# Shaping a minibinder for nitrogen regulatory protein P-II

An exposed β-strand poses a double chemical problem. Its backbone needs hydrogen-bond partners in register, while the side chains around it, a mixture of greasy, polar and charged groups, need a complementary surface. That is the situation at this site on the bacterial nitrogen regulatory protein P-II.

Target sequence: MKKLEIIIKPEKLEDLKMILDECKANGIMITNIMGYGNQKGYKQVYRGAEYNVNLLPKVKVETVVDNPIAETIVTKVVNEINTGNYGDGKIFIYDLEDAVRIRTGERGTEAL

Starting binder, 91 residues: GGWIESAPTYLYNSEDLSEEEKKRQRERYRKFVKESQKLVDKYNKKLAKAKSEEEVKKLLAEFGEEYAKILAKYFGKEAAETQLENYRKQQ

The predicted pose of the binder on its target:
């Protein structure tokens, strides 16, 4: 089992949901993320310190799938979500030891 | 820099949703993205002109309040309150 943590531009969420539907991924959690950090090449000085800030909205999508499905999702995302621009996103892939459905005690992929 | 997470915007499970509900979710999210991006663009312009750390902190606090209003409009009060609380901890 793999946990996929997919971080992309907000405007790409619907394209991602279509991919996940095609792959029959279940239990998808979607979280809004607002990042901020320094802008390259822009500087302001306050008491001798440089200070640059830019707001960077993203969306985080989490799902747990079997290994073959995880490979299919990663391939489709790379091929279909990519615009060729910086900030297209990242996929974090986690190996999951187990999953447990609290209601039934089912384990592994049956808990999905 | 860092990232500020809200509560999950929603759980999506295609098997539990009618095609009509999926369409409603798509349109809601597209409107949310358009409205929130306008706010982001507005505040990025203001942040680029800021002259002090105090001014930046004030602008980020204002942005957090306005962004939470947009979240409440599209995803409900609980999502907005969770995001705003997390955003304030980053200030």
């Amino acid at each position: 089992m793999k946990k996929l943590e997919i971080i992309i531009k907000p405007e790409k969420l619907e394209d991602l949901k279509m991919i996940l539907d095609e792959c029959k991924a279940n239990g998808i959690m979607i979280t809004n993320i607002m990042g901020y950090g320094n802008q390259k090449g822009y500087k302001q000085v306050y008491r001798g310190a440089e200070y640059n800030v830019n707001l960077l909205p993203k969306v985080k999508v989490e799902t747990v799938v079997d290994n073959p499905i995880a490979e299919t999702i990663v391939t489709k995302v790379v091929n279909e979500i990519n615009t060729g621009n910086y900030g297209d996103g990242k996929i974090f892939i986690y190996d999951l030891e187990d999953a447990v459905r609290i209601r039934t005690g089912e384990r592994g992929t049956e808990a999905l | 820099g860092g990232w500020i997470e809200s509560a999950p915007t929603y759980l999506y499970n295609s098997e539990d949703l009618s095609e009509e509900e999926k369409k409603r979710q798509r349109e809601r999210y597209r409107k949310f993205v358009k409205e929130s991006q306008k706010l982001v663009d507005k505040y990025n312009k203001k942040l680029a002109k800021a002259k002090s750390e105090e001014e930046v902190k004030k602008l980020l606090a204002e942005f957090g309040e306005e962004y939470a209003k947009i979240l409440a409009k599209y995803f409900g009060k609980e999502a907005a309150e969770t995001q705003l609380e997390n955003y304030r901890k980053q200030q």

The binder lays two short strands along target residues I28 to Y36, and its helices cover neighbouring side chains, including the target's P10, M34 and L55. Every structure and binding outcome here is a computational prediction, not a measurement.

## Mutant 1: K22M and K51E

Built from the starting design, our first running best, the K22M and K51E mutant is predicted to be the weaker binder. Neither position 22 in the binder's first helix nor 51 in a loop holds a steady target contact, before or after. Binder W3 picks up target K58, while binder V56 loses target Y51. The effect may be indirect, and it cannot be assigned to either edit.

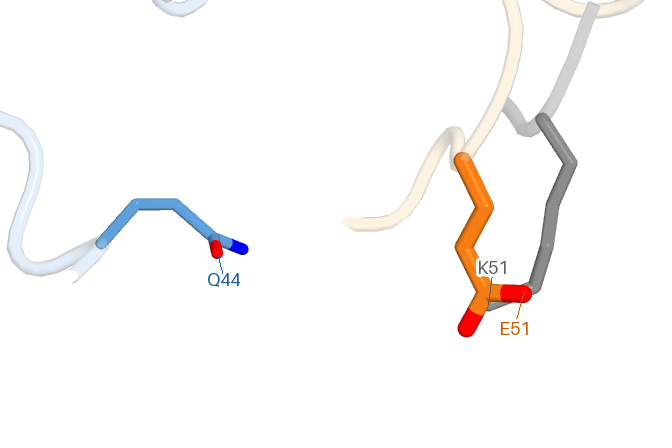
Binder edit K51E near target Q44, with the old side chain gray, the new one orange and the target blue. Each close-up shows one of several predicted models, with close polar atoms joined by dashes; the text follows the consensus of the predictions, so the two can differ.

## Mutant 2: K51H

The predicted binding outcome for K51H, against the running best, is a wash. The binder's loop lysine has no stable partner, and histidine only grazes target Y51, apparently too lightly to matter. The lysine stays.

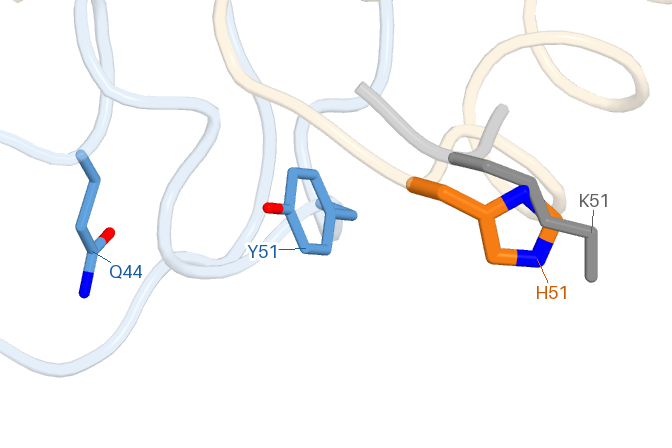
Binder edit K51H with target Q44 and Y51.

## Mutant 3: L60P and Y67W

What L60P and Y67W do to modelled binding, relative to the running best, is reduce it sharply. In the binder's second helix, L60 brushes target L55 and Y67 rests on target M34. The mutant cannot be placed reliably on the target, so there are no new contacts to read. Proline, lacking the amide hydrogen a helix needs, is the natural suspect, but the bulkier tryptophan may contribute. Both edits are dropped.

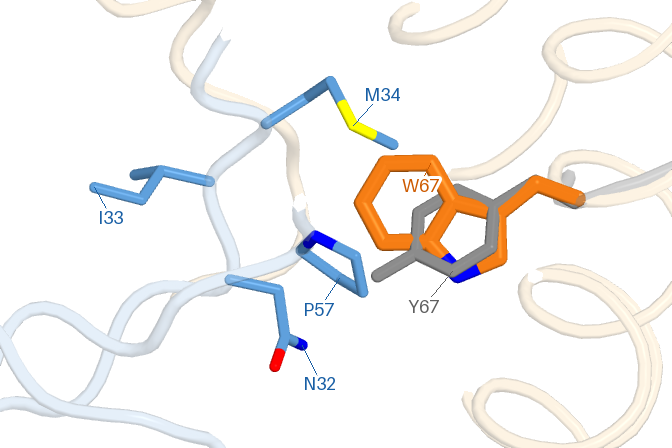
Binder edit Y67W with target N32, I33, M34 and P57.

## Mutant 4: E53D

Made from the running best, the E53D mutant is predicted to bind neither more strongly nor more weakly. The glutamate, in the binder's second helix, lies against target Y46. The shorter aspartate keeps no lasting contact, and binder V56 also lets go of target Y51. These contacts seem to be worth little, and E53 remains.

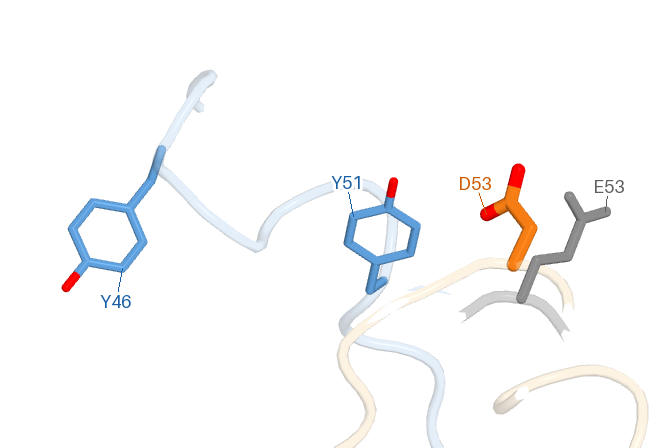
Binder edit E53D with target Y46 and Y51.

## Mutant 5: L11Y

For L11Y, the computed outcome against the running best is a gain in binding. Leucine on the binder's second strand touches target M29; tyrosine keeps that contact and extends to target G27. A glycine leaves its backbone exposed, which plausibly suits a flat ring.

The surroundings adjust too: binder Y12, N13 and Y29 gain contacts with target I30, G27 and P10, respectively, although Y12 gives up its hydrogen bond and packing with target D21. L11Y is carried forward.

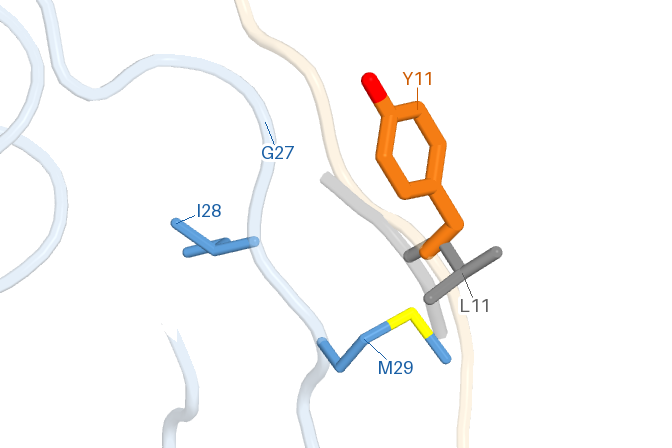
Binder edit L11Y with target G27, I28 and M29.

## Mutant 6: T9D and L60I

Together, T9D and L60I reduce predicted binding relative to the running best. Threonine on the binder's second strand sits against target M29 and T31 and hydrogen-bonds to the latter, whereas aspartate merely skims target I30 and T31. Binder position 60 trades target L55 for Y36.

Hydrogen bonds gained from binder Y12 to target D21 and binder Y29 to target N32 do not make up the difference. Desolvating a carboxylate beside the paired strands could be costly, though the edits are not separated. Neither is kept.

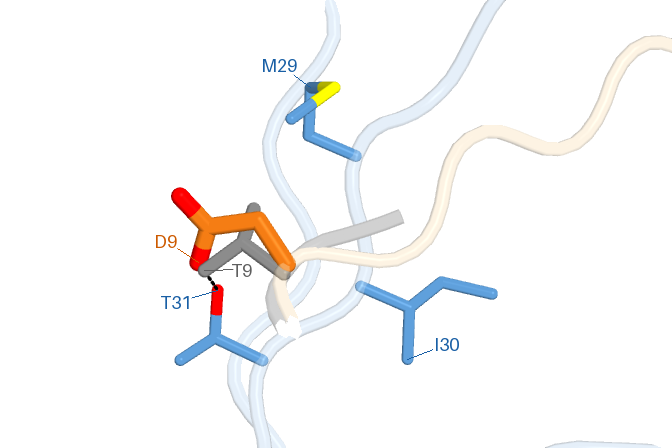
Binder edit T9D with target M29, I30 and T31.

## Mutant 7: K51L

The K51L mutant, built from the running best, is modelled as neither a stronger nor a weaker binder. In this background the binder's lysine grazes target Y46 and Y51, while leucine grazes target A49. The loop seems to offer a hydrophobic side chain little to bury against, and the edit is set aside.

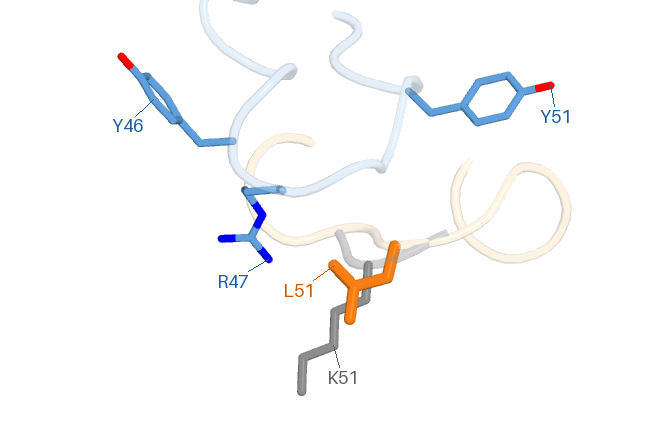
Binder edit K51L with target Y46, R47 and Y51.

## Mutant 8: Y10L and Y12T

With the running best as the comparison, the predicted result of Y10L and Y12T is a loss. On the binder's second strand, Y10 covers target I30, and Y12 lies across target K17, I28 and I30. Leucine preserves the backbone hydrogen bond to I30 but not the packing. Threonine loses the backbone bond to I28 and is left with glancing contacts.

Binder N13, S14 and Y29 also part from target G27, D21 and P10, respectively. The rings probably help seat this whole segment, and both are retained.

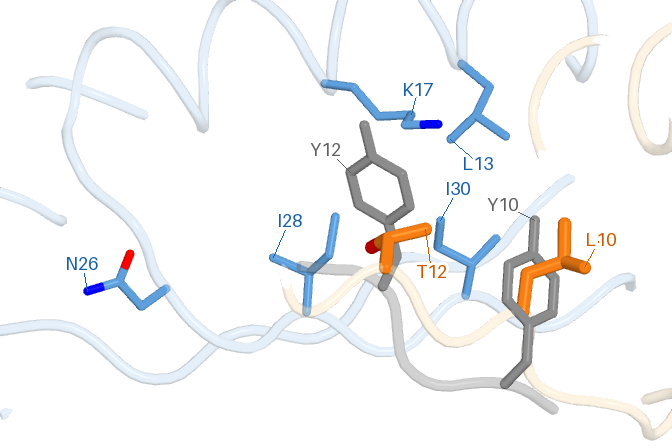
Binder edits Y12T and Y10L with target L13, K17, N26, I28 and I30.

## Mutant 9: E5P and R26K

What E5P and R26K do to computed binding, relative to the running best, is essentially nothing. Proline in the binder's first strand gives up the salt bridge to target K60 and only brushes target T31 to I33. In the first helix, lysine meets target E14 as arginine does.

Meanwhile, binder A7 gains a backbone hydrogen bond with target N32, and binder W3 and S6 reach target M34 and I33. Gains may be offsetting losses. The running best is unchanged.

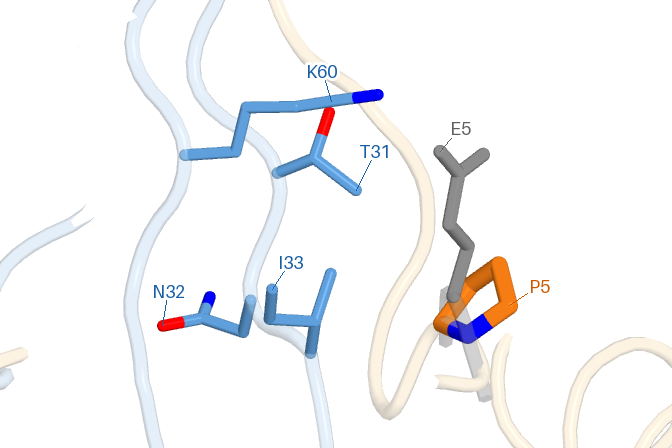
Binder edit E5P with target T31, N32, I33 and K60.

## Mutant 10: Y10L

Made alone in the running best, Y10L gives a weaker predicted binder. Again the backbone hydrogen bond to target I30 survives while the side-chain packing goes. Binder Y29 also leaves target P10 and hydrogen-bonds to target N32. This edit is therefore unfavourable even without Y12T, suggesting that strand pairing needs support from the ring. Binder Y10 stays.

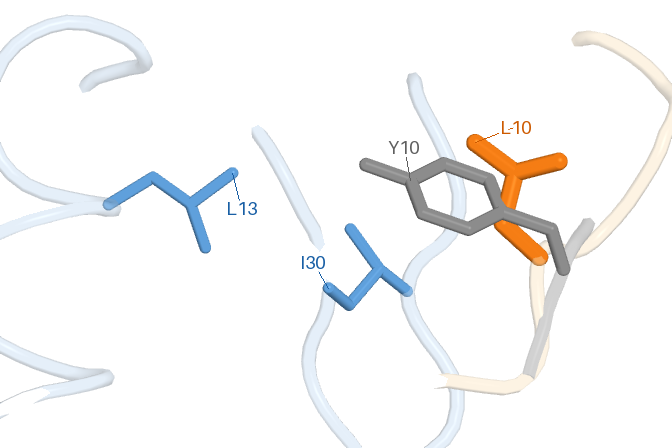
Binder edit Y10L with target L13 and I30.

## Mutant 11: I4V and G64F

The modelled binding outcome for I4V and G64F, set against the running best, is a gain. Valine in the binder's first strand does what isoleucine does, pairing with the backbone of target M34 and leaning on target Y36. In the second helix, glycine has no steady contact, but phenylalanine reaches target M34 and L55. Binder Q90 also gains a hydrogen bond to target Y36.

Filling space over hydrophobic side chains is the likelier explanation, although neither edit is tested alone. Both join the running best.

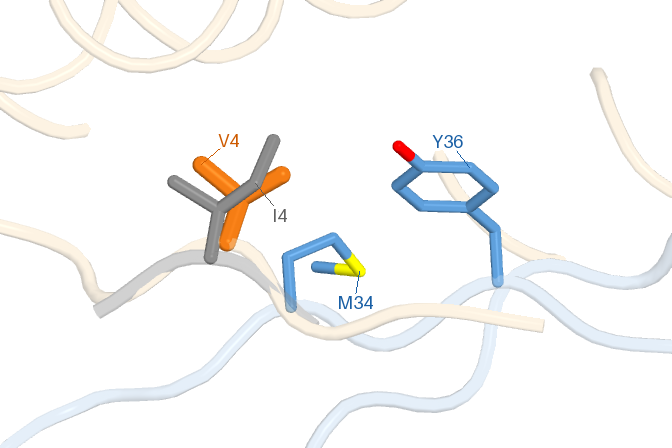
Binder edit I4V with target M34 and Y36.

## Mutant 12: V40F

V40F reduces predicted binding compared with the running best. Valine in the binder's first helix nestles among target M34, L55 and P57; phenylalanine keeps M34 and P57 but loses L55. New contacts appear elsewhere, including binder L47 with target V53, without rescuing the mutant. The ring may be too large for this spot, and valine is retained.

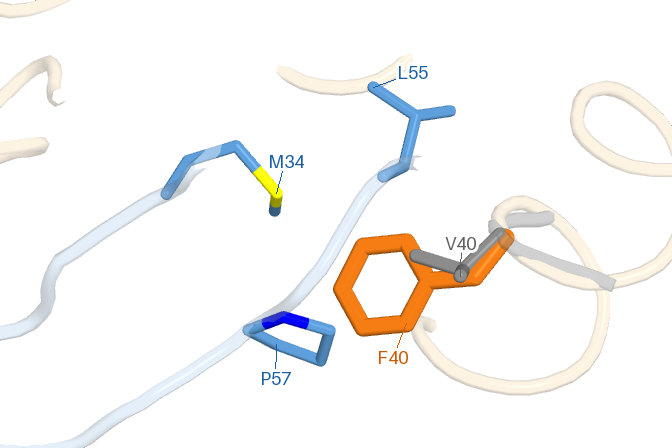
Binder edit V40F with target M34, L55 and P57.

## Mutant 13: N44Q

Derived from the running best, the N44Q mutant is expected to bind about as strongly. Asparagine in the binder's first helix touches target L55 and hydrogen-bonds to its backbone. The longer glutamine bonds to the backbones of target V53 and L55 but loses the packing, while binder V56 gains target Y51. It looks like an even trade, and the edit is not adopted.

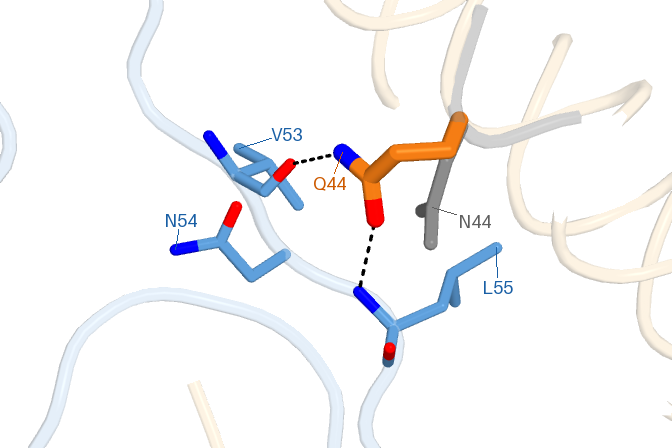
Binder edit N44Q with target V53, N54 and L55.

## Mutant 14: W3I and T9L

Against the running best, the predicted outcome for W3I and T9L is a gain. Tryptophan in the binder's first strand contacts target I33, G35 and K58, whereas isoleucine only skims target I33 to Y36. On the second strand, leucine gives up threonine's hydrogen bond to target T31 and its contact with M29, but lies against T31 and N32 and pairs with the backbone of I30.

Binder V4, E5 and P8 settle onto target M34, I33 and M29, respectively, while binder Y12 loses target I30 and binder V40 loses target M34. A closer fit along the strand may outweigh those losses. The credit belongs to the pair, and both edits are carried forward.

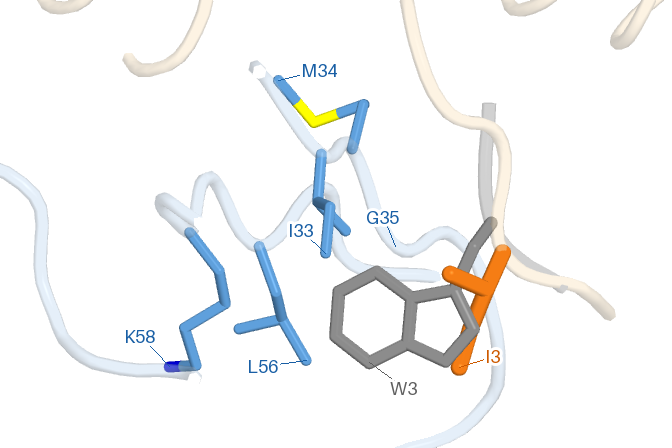
Binder edit W3I with target I33, M34, G35, L56 and K58.

## Mutant 15: E66K

E66K does essentially nothing to predicted binding relative to the running best. Neither side chain at this position in the binder's second helix engages the target steadily, which presumably explains why reversing the charge is tolerated. A hydrogen bond appears between binder E15 and target N26 without evident benefit. The edit is left behind.

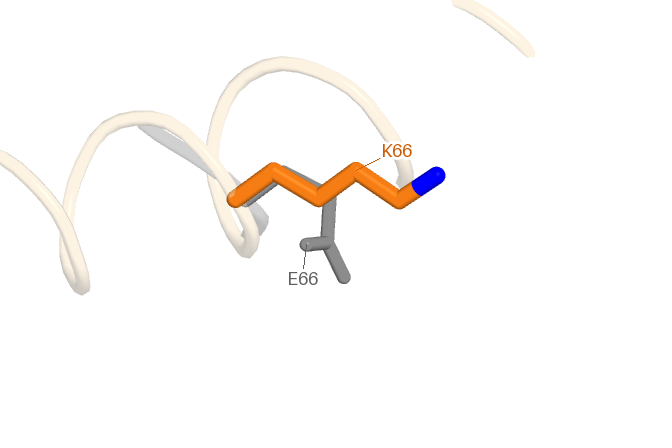
Binder edit E66K, with no target residue near enough to draw.

## Mutant 16: E15K

Built on the running best, the E15K mutant is computed to bind neither more nor less tightly. The binder's loop glutamate just reaches target N26, and lysine finds no regular partner. So light a contact appears dispensable, and the running best stands.

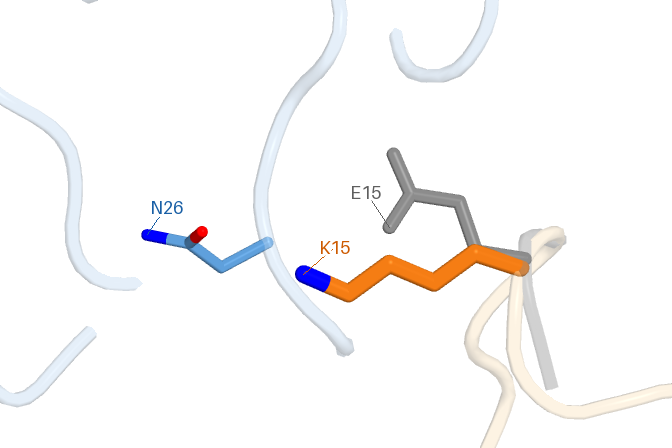
Binder edit E15K with target N26.

## Mutant 17: L9F and Q83K

The predicted outcome for L9F and Q83K, compared with the running best, is a large loss. Phenylalanine on the binder's second strand keeps the backbone bond to target I30 and the contact with N32, but shifts its packing from T31 to I30. In the third helix, glutamine's hydrogen bond to target N32 becomes one from lysine to that residue's backbone.

Binder V4, E5 and Y12 lose packing with target M34, I33 and D21, though binder V40 regains M34. The ring may disturb the strands, or the new charge may be poorly accommodated; the contacts do not fully explain so large a drop. Both edits are discarded.

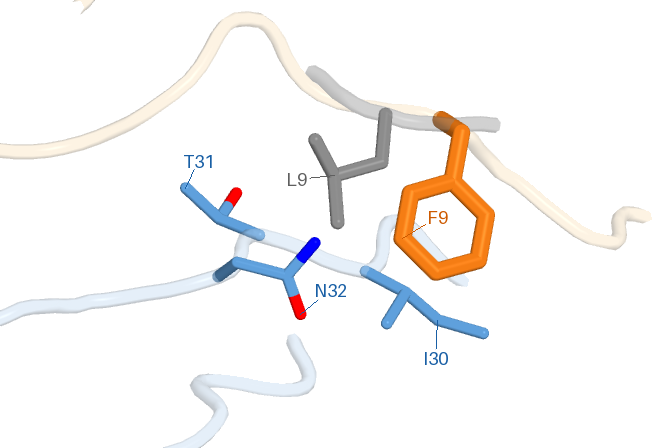
Binder edit L9F with target I30, T31 and N32.

## Mutant 18: E53K

Relative to the running best, E53K leaves modelled binding essentially unchanged. The glutamate in the binder's second helix now rests on target Y51, which lysine only brushes, and binder L9 gains packing with target I30. As with aspartate, the identity of this side chain seems to matter little. The edit is not kept.

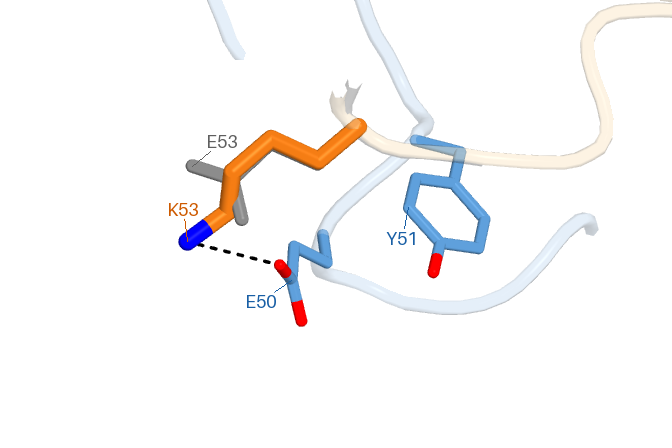
Binder edit E53K with target E50 and Y51.

## What this target wants from a binder

The overall best is mutant 14, which carries W3I, I4V, T9L, L11Y and G64F. It is predicted to bind far better than the starting design, with a confidently modelled interface.

Final sequence: GGIVESAPLYYYNSEDLSEEEKKRQRERYRKFVKESQKLVDKYNKKLAKAKSEEEVKKLLAEFFEEYAKILAKYFGKEAAETQLENYRKQQ

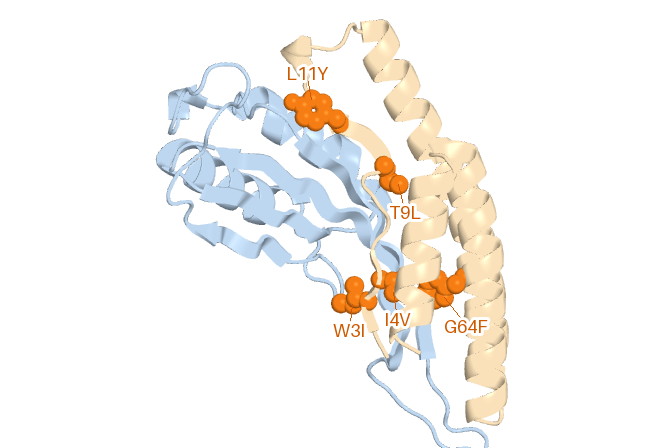
The final complex, with the target pale blue, the binder pale orange and side chains that differ from the start as orange spheres.

The predictions favour backbone pairing reinforced by fitted side chains. Binder positions 2, 4, 6, 9, 10 and 12 hydrogen-bond along target I28 to Y36. Tyrosine is preferred to leucine at binder positions 10 and 11, over target I30 and G27, and these preferences rest on single edits. Support for tyrosine at binder position 12, leucine at 9 and aliphatic residues at 3 and 4 comes only from paired edits.

Over the target's M34, Y36, L55 and P57, the models favour hydrophobic cover of suitable size: a compact valine at binder position 40, with L60, F63, F64 and Y67 from the second helix. Either asparagine or glutamine serves at binder position 44 to engage the target backbone.

Edits at binder positions 15, 51, 53 and 66 bring no predicted gain. The models argue against trimming the second strand's rings and against phenylalanine at binder position 40. With less certainty, because each came with another edit, they also disfavour aspartate or phenylalanine at position 9 and proline within the second helix.